# Tuning a minibinder against a Bacillaceae SCP2 domain-containing protein

The binder covers a mostly helical surface on its target, an SCP2 domain-containing protein from Bacillaceae. Leucines, prolines and aromatic rings give this surface a greasy character, interrupted by histidines and charged side chains. The binder is a 63-residue miniprotein with three helices.

Target sequence: MIEAVKTFLVKIKEQGHVLPLIHQADVQINLRCEEQTIQLMIKNGTIMSLQNSEAQPTKYEITGTPAAMKKLLEGTEWLRVLEQQRQLKVTAPLRTTLLLESLFFLTKAQNHPLAKII

Starting binder: DEKKSFLFAFLYFESILEKIGLKKSPKKIEKAAYKFADFLINGSDEDDEKNEKKFLEIIKDLL

This is the structural model for those sequences.
């Protein structure tokens, strides 16, 4: 899971079409997979991952299998589809869930003609 | 700029419409995208029932 998160963070930070969403957002959510927990934090125009003692308290989480978490972080499947198929469980407000779905899915959109114009 | 601030939402809706097999004009997608970007960026997590209604209103013209 850590390597998939690192790859996601590298890709998403360099995509201009998502910068306005990252710039304004204030989101904290735990990704739980087996025995690993990694927190994603979006704050002050920055998106980062936090582990263990650096993580801030939050009740919001996405829990699932390693395979489902990989699909999510690579943007090969929609967050809400993975949830509907019961491969992930999401405990978060609707607006935050839709914001995260946009970020995760748009990582794959980097080769889209509109994304390249920016 | 305001135009750059909604591009992610445009791509989001374009991808959903393609997945479900609907075709909508770029103008209709753009209108919904602007509202969705505002909803995500300036919205609040306080009330999911209110946010659900707001999201449904945003996508009403796309469906």
């Amino acid at each position: 899971m850590i390597e998939a998160v690192k790859t996601f963070l590298v890709k998403i930070k360099e995509q201009g079409h998502v910068l306005p969403l990252i710039h304004q957002a204030d989101v904290q959510i735990n990704l739980r997979c087996e025995e690993q927990t990694i927190q994603l934090m979006i704050k002050n125009g920055t998106i980062m991952s936090l582990q263990n003692s650096e993580a801030q308290p939050t009740k919001y989480e996405i829990t699932g299998t390693p395979a489902a978490m990989k699909k999510l972080l690579e943007g090969t499947e929609w967050l809400r589809v993975l949830e509907q198929q019961r491969q992930l469980k999401v405990t978060a407000p609707l607006r935050t869930t839709l914001l995260l779905e946009s970020l995760f899915f748009l990582t794959k959109a980097q080769n889209h003609p509109l994304a390249k114009i920016i | 700029d305001e135009k750059k601030s909604f591009l992610f939402a445009f791509l989001y809706f374009e991808s959903i419409l393609e997945k479900i097999g609907l075709k909508k004009s770029p103008k209709k997608i753009e209108k919904a995208a602007y509202k969705f970007a505002d909803f995500l960026i300036n919205g609040s997590d306080e009330d999911d029932e209110k946010n659900e209604k707001k999201f449904l209103e945003i996508i009403k013209d796309l469906l």

At the outset, the binder's first helix runs from the target's His17, Pro20 and Leu21 toward Glu77 and Trp78. The second helix covers target Leu98 and Leu99, while the following loop and third helix meet the stretch from Pro93 to Thr96.

All structures and binding effects described here are computed predictions, not experimental observations. Each candidate carries two swaps in the binder and is compared with the reference, meaning the best design so far. Swaps carry forward only when their candidate becomes the reference.

## 1. L40K and E52K

The predicted effect of L40K with E52K is strongly negative. In the reference, binder Leu40 on the second helix nestles among target Leu21, Leu98 and Leu99, and its backbone hydrogen-bonds to Arg95. Binder Glu52, on the third helix, only grazes target Leu94. The candidate cannot be placed reliably, plausibly because burying a charged lysine among leucines is costly, although the two swaps are not separated.

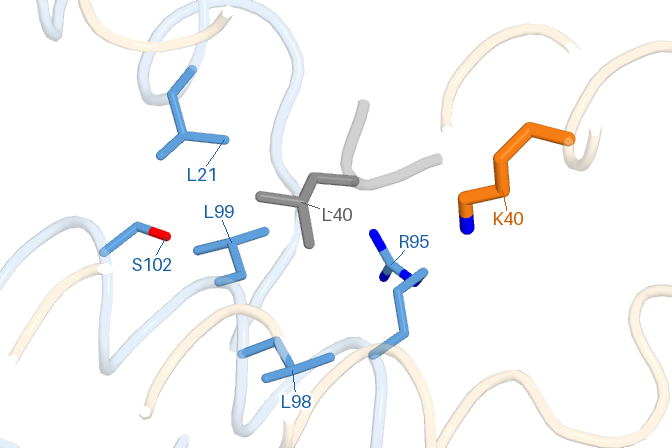
L40K, overlaid on the reference pose, with the old side chain gray, the new one orange, and target Leu21, Arg95, Leu98 and Leu99 blue. Throughout, dashed lines are the polar contacts of just the one model drawn; the text goes by what most predictions agree on, which may be fewer bonds.

## 2. L7G and K19Y

Together, L7G and K19Y leave predicted binding essentially unchanged, so the reference stays. On the first helix, Gly7 gives up most of the packing that leucine makes against target His17, Leu114 and Ile118. Binder Tyr19 loses lysine's salt bridge to target Glu77, but keeps Trp78 and reaches Val81. Either the lost contacts matter little or the ring's new packing compensates.

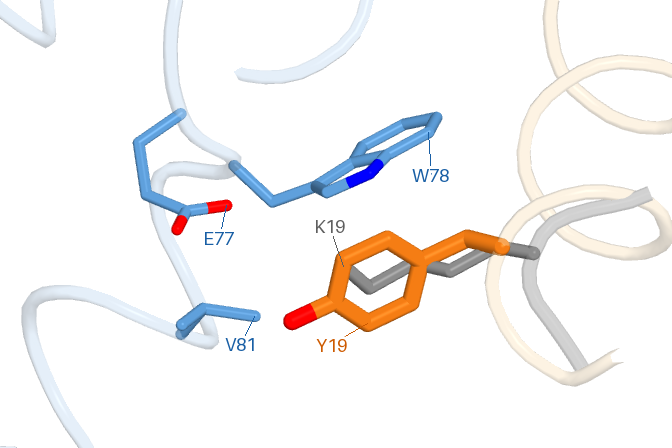
K19Y beside target Glu77, Trp78 and Val81.

## 3. L40F and D48I

Combining L40F with D48I is predicted to impair binding severely. Binder Asp48, on the third helix, rests against target Pro93 and Leu94 and hydrogen-bonds to the Leu94 backbone, a bond that isoleucine's side chain cannot make. Phenylalanine keeps position 40 hydrophobic but adds a rigid ring. Either change could explain why no dependable binding arrangement emerges.

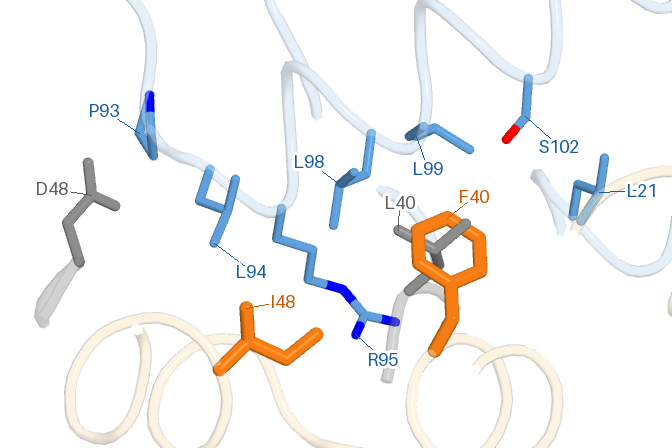
L40F and D48I with target Leu21, Pro93, Leu94, Leu98 and Leu99.

## 4. K4N and L40F

With K4N and L40F, the modelled interface deteriorates sharply, and the binder's placement becomes uncertain. Binder Lys4, early in the first helix, only brushes target Pro20, so it has little contact to lose. Suspicion falls on Phe40, which may be too bulky for the space between the target's leucines.

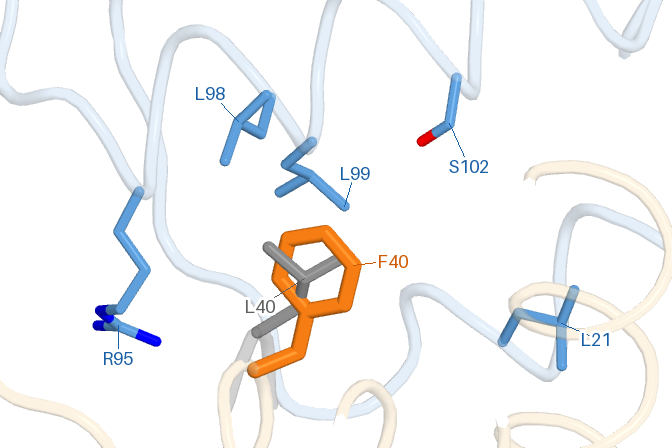
L40F among target Leu21, Arg95, Leu98 and Leu99.

## 5. L7I and D45Y

The pair L7I and D45Y has a strongly negative predicted effect. In the reference, the binder's loop residue Asp45 lies against target Pro93, forms a salt bridge with Arg95, and hydrogen-bonds to both the side chain and backbone of Thr96. A large, neutral tyrosine is unlikely to reproduce that compact network. The candidate yields no trustworthy pose to inspect, but position 7 accepts glycine in candidate 2, making D45Y the likelier cause.

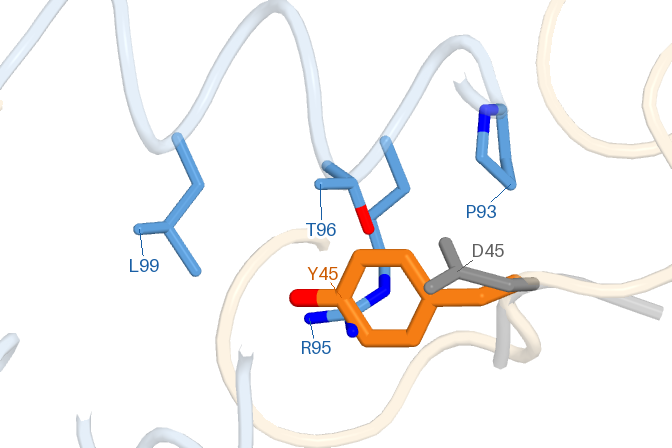
D45Y, overlaid on the reference pose, near target Pro93, Arg95 and Thr96.

## 6. L7V and L40F

L7V alongside L40F is predicted to impair binding greatly. Valine shortens the binder side chain facing target His17, Leu114 and Ile118, though the complex is too uncertain for new contacts to be read. L40F has now fared badly with three different partner swaps, suggesting that its site selects for shape as well as hydrophobicity.

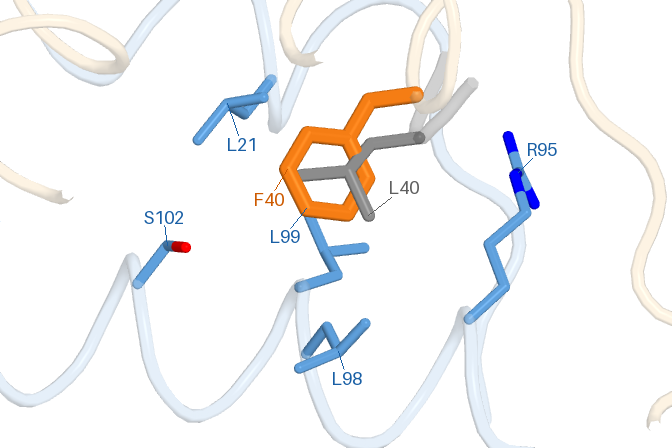
L40F facing target Leu21, Leu98, Leu99 and Ser102.

## 7. S15G and K19R

For S15G with K19R, the predicted effect is positive, and this candidate becomes the reference. On the first helix, Gly15 barely reaches target Trp78 and Phe105, both of which serine contacts. Binder Arg19 preserves the salt bridge to target Glu77 and the packing on Trp78. Its flat guanidinium group may suit the indole ring, or removing serine's hydroxyl may spare a polar group from burial. No added contact explains the gain, and neither swap can be credited alone.

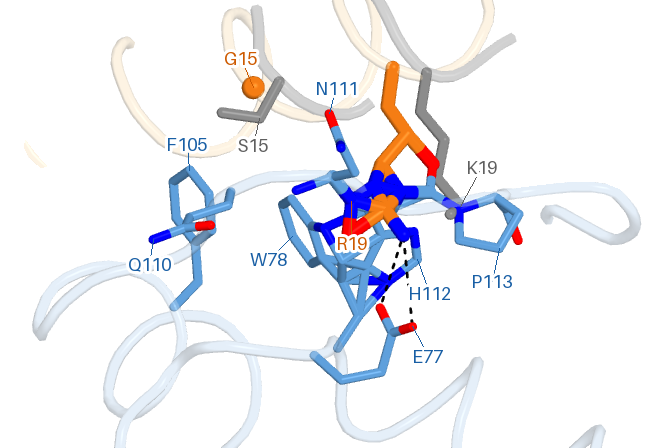
S15G and K19R with target Glu77, Trp78 and Phe105.

## 8. Y12Q and D48M

Under Y12Q and D48M, the modelled interface deteriorates badly, leaving no credible docking arrangement. Binder Tyr12, on the first helix, lies against target Trp78, Glu101 and Ser102 and hydrogen-bonds to Glu101. Glutamine can form hydrogen bonds but lacks the broad aromatic face, while methionine at position 48 lacks the carboxylate suited to the target's Leu94 backbone. Both losses may contribute.

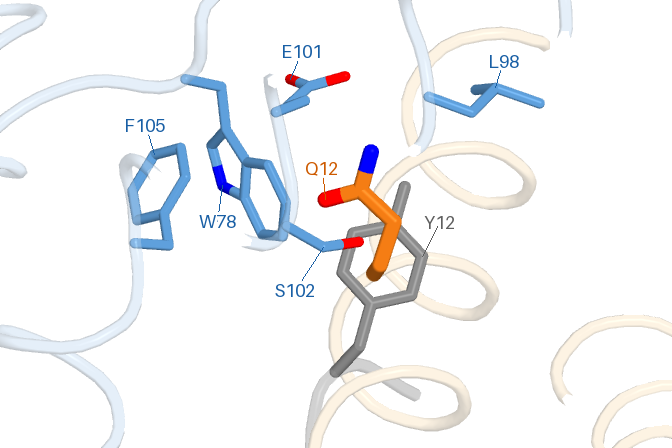
Y12Q beside target Trp78, Glu101, Ser102 and Phe105.

## 9. E52D and L56P

E52D plus L56P gives a strongly negative predicted effect. Binder Glu52 leans on target Leu94 in the current reference, whereas the shorter Asp52 makes no lasting contact. Binder Asp48 also loses its bond to the Leu94 backbone. Position 56 has no stable contact with the target before or after, but proline there could distort the third helix and disturb the interface indirectly.

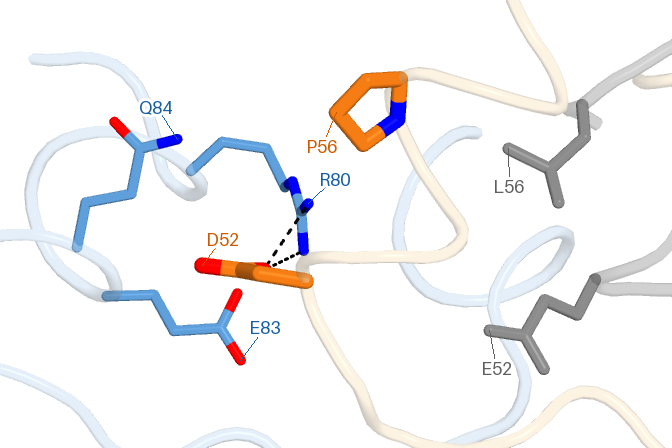
E52D and L56P, with the reference binder overlaid on the candidate's pose, and target Arg80, Glu83 and Gln84.

## 10. Y12S and D45Y

Introducing Y12S and D45Y is predicted to impair binding heavily. Serine is too small to replace binder Tyr12 against target Trp78 and Glu101, and Tyr45 removes the charge that pairs with target Arg95. The binder finds no convincing position, and with two well-connected residues changed at once, the damage cannot be apportioned.

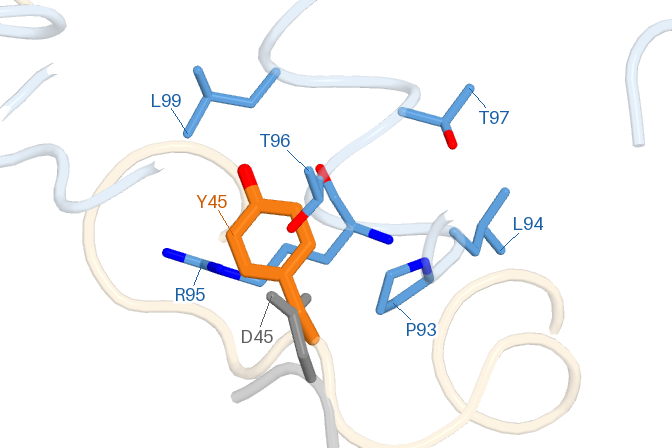
D45Y, superimposed on the reference pose, with target Pro93, Leu94, Arg95 and Thr96.

## 11. K4A and R19Y

The predicted effect of K4A and R19Y is roughly neutral, and the reference is kept. Binder Ala4, like lysine, only skims the target. Tyr19 again trades the salt bridge with target Glu77 for contact with Val81 while staying on Trp78. This second level result suggests that position 19 can work through either charge pairing or extra packing.

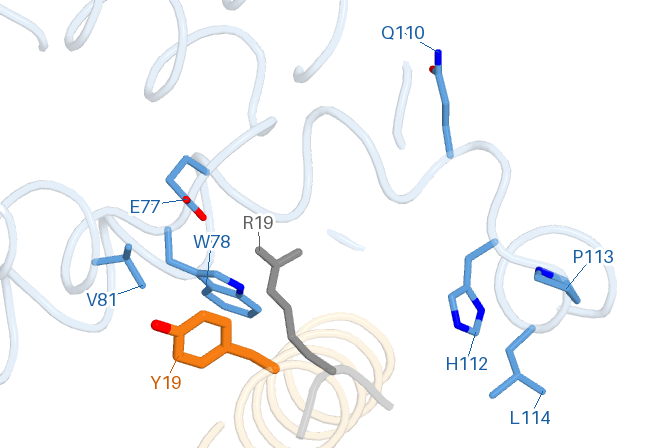
R19Y near target Glu77, Trp78 and Val81.

## 12. K4L and I41T

When K4L joins I41T, the modelled interface deteriorates substantially. Binder Leu4 gains packing against target Ile118, and Thr41 on the second helix retains isoleucine's contact with target Gln24. These contacts do not explain the decline. Threonine's greater polarity and weaker preference for helices might play a part.

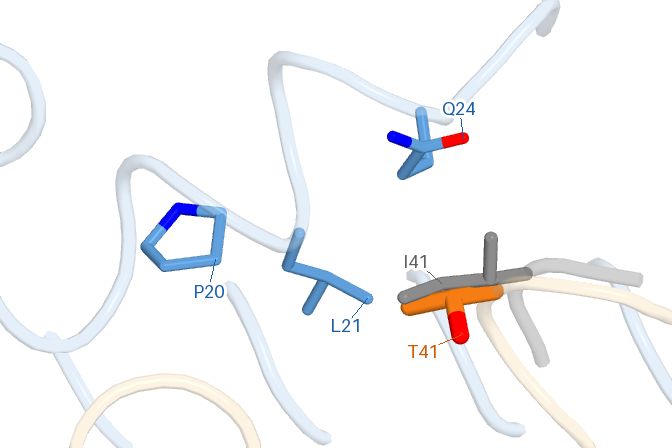
I41T beside target Pro20, Leu21 and Gln24.

## 13. S5V and F8L

S5V with F8L is predicted to improve binding, and both first-helix swaps enter the reference. Binder Val5 sits against target Pro20, which serine hardly reaches. Where Phe8 contacts target Leu21 and Leu106, Leu8 also meets His17, Val18, Pro20 and Ile118. Nearby, binder Lys4 settles onto Pro20, while binder Leu7 and Leu11 give up some packing. The smaller leucine may let the helix seat more snugly, though valine's added hydrophobic surface could matter as much.

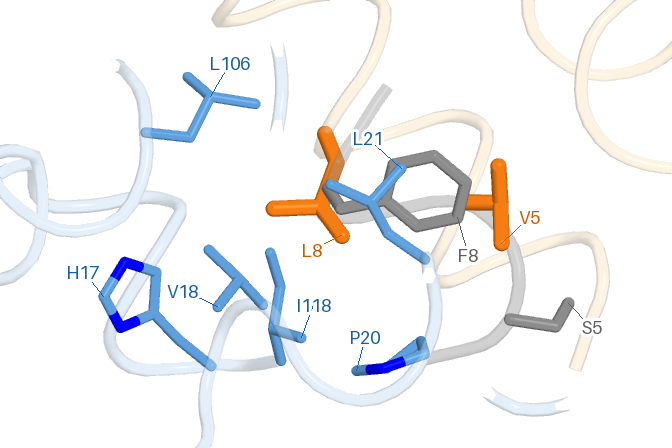
S5V and F8L with target His17, Val18, Pro20, Leu21, Leu106 and Ile118.

## 14. S44D and E52F

For S44D and E52F, the predicted effect is strongly negative. Binder loop position 44 still only grazes target Arg95, so the new charge earns no salt bridge. Phe52 packs against target Leu94 and some contacts appear elsewhere, but binder Leu8 loses target Val18, Pro20 and Ile118. One reading is that the binder shifts, gaining local contact at the expense of a distant patch.

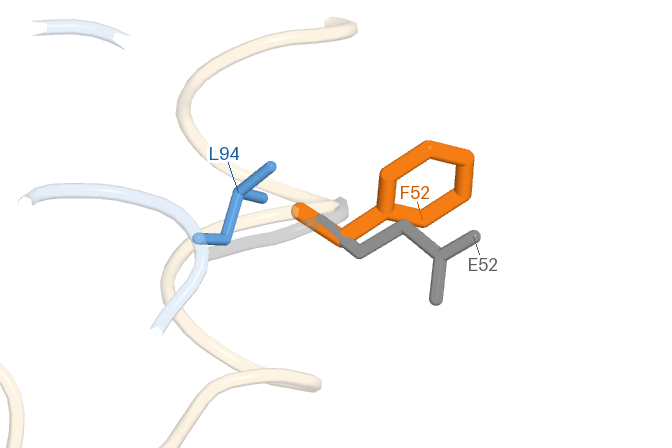
E52F next to target Leu94.

## 15. I16M and D48E

With I16M and D48E, the modelled interface improves, making this the new reference. Binder Met16, on the first helix, stays against target Trp78, and Glu48 keeps both the packing on target Pro93 and Leu94 and the backbone hydrogen bond. Binder Glu52 now rests on Leu94, while Asp45 loses its bond to the target's Thr96 backbone. Flexible methionine may fit the indole better, or glutamate may offer a more comfortable reach; the contacts do not settle which.

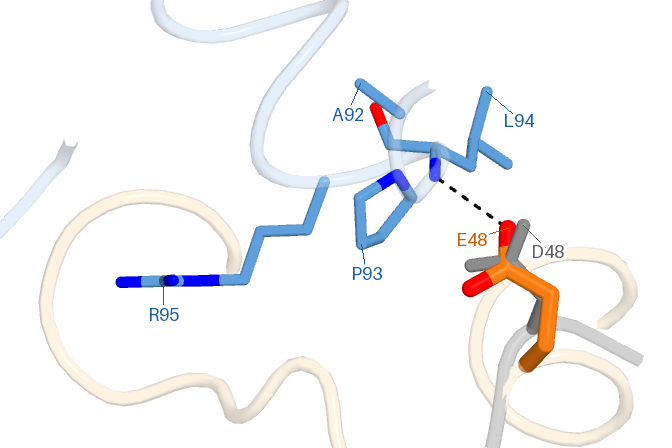
D48E alongside target Ala92, Pro93, Leu94 and Arg95.

## 16. L8I and E14Q

L8I together with E14Q is predicted to impair binding severely, so neither is kept. Binder Ile8, branched closer to the backbone than leucine, loses target Pro20 and Ile118. On the same helix, Gln14 drops glutamate's hydrogen bond to target His112, and Arg19 loses its salt bridge to target Glu77. Two conservative-looking swaps thus appear to unsettle much of the first helix.

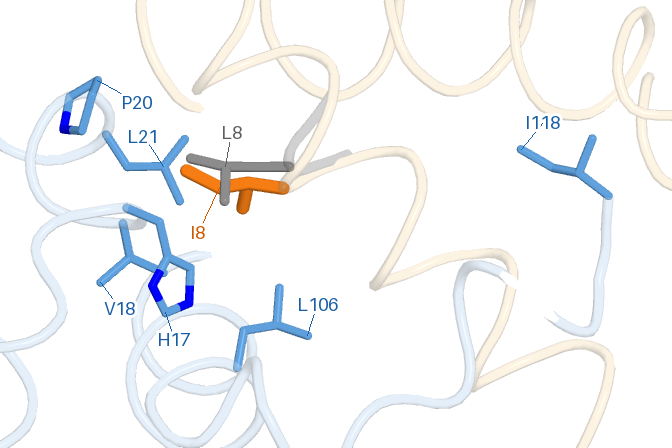
L8I among target His17, Val18, Pro20, Leu21, Leu106 and Ile118.

## What this target wants from a binder

The best design is candidate 15, which carries S5V, F8L, S15G, I16M, K19R and D48E. It is predicted to bind far better than the starting binder, with a confidently modelled interface.

Final binder: DEKKVFLLAFLYFEGMLERIGLKKSPKKIEKAAYKFADFLINGSDEDEEKNEKKFLEIIKDLL

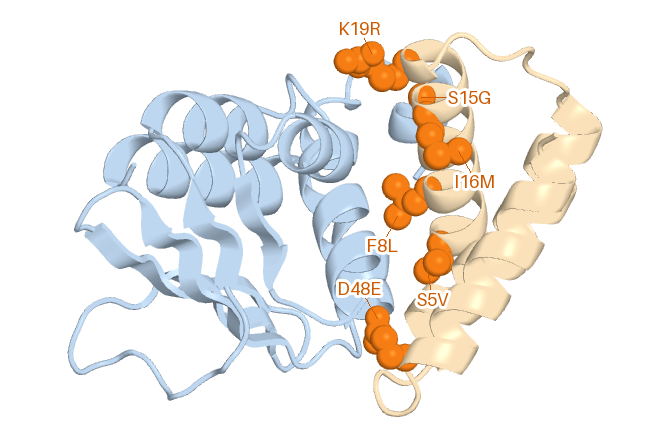
The final complex, with the target pale blue, the binder pale orange, and side chains that differ from the start as orange spheres.

Along the binder's first helix, the predictions favor valine at position 5 paired with leucine at 8, covering the target's hydrophobic patch around Pro20 and Leu21. Around target Trp78, they favor aromatic Tyr12, which also bonds to target Glu101, together with tiny Gly15, flexible Met16 and Arg19, where tyrosine appears comparable. Binder Glu14 supplies a hydrogen bond to target His112.

Across the rest of the binder, they favor leucine at 40 against target Leu98 and Leu99, and carboxylates at 45 and 48 to engage target Arg95, Thr96 and the Leu94 backbone.

Because swaps come in pairs, the cautions are inferences. The predictions argue against charge or a ring at 40, losing Tyr12 or either of those carboxylates, isoleucine at 8, and proline in the third helix. Overall, they favor hydrophobic side chains of the right shape, held beside preserved polar anchors, over simply adding bulk.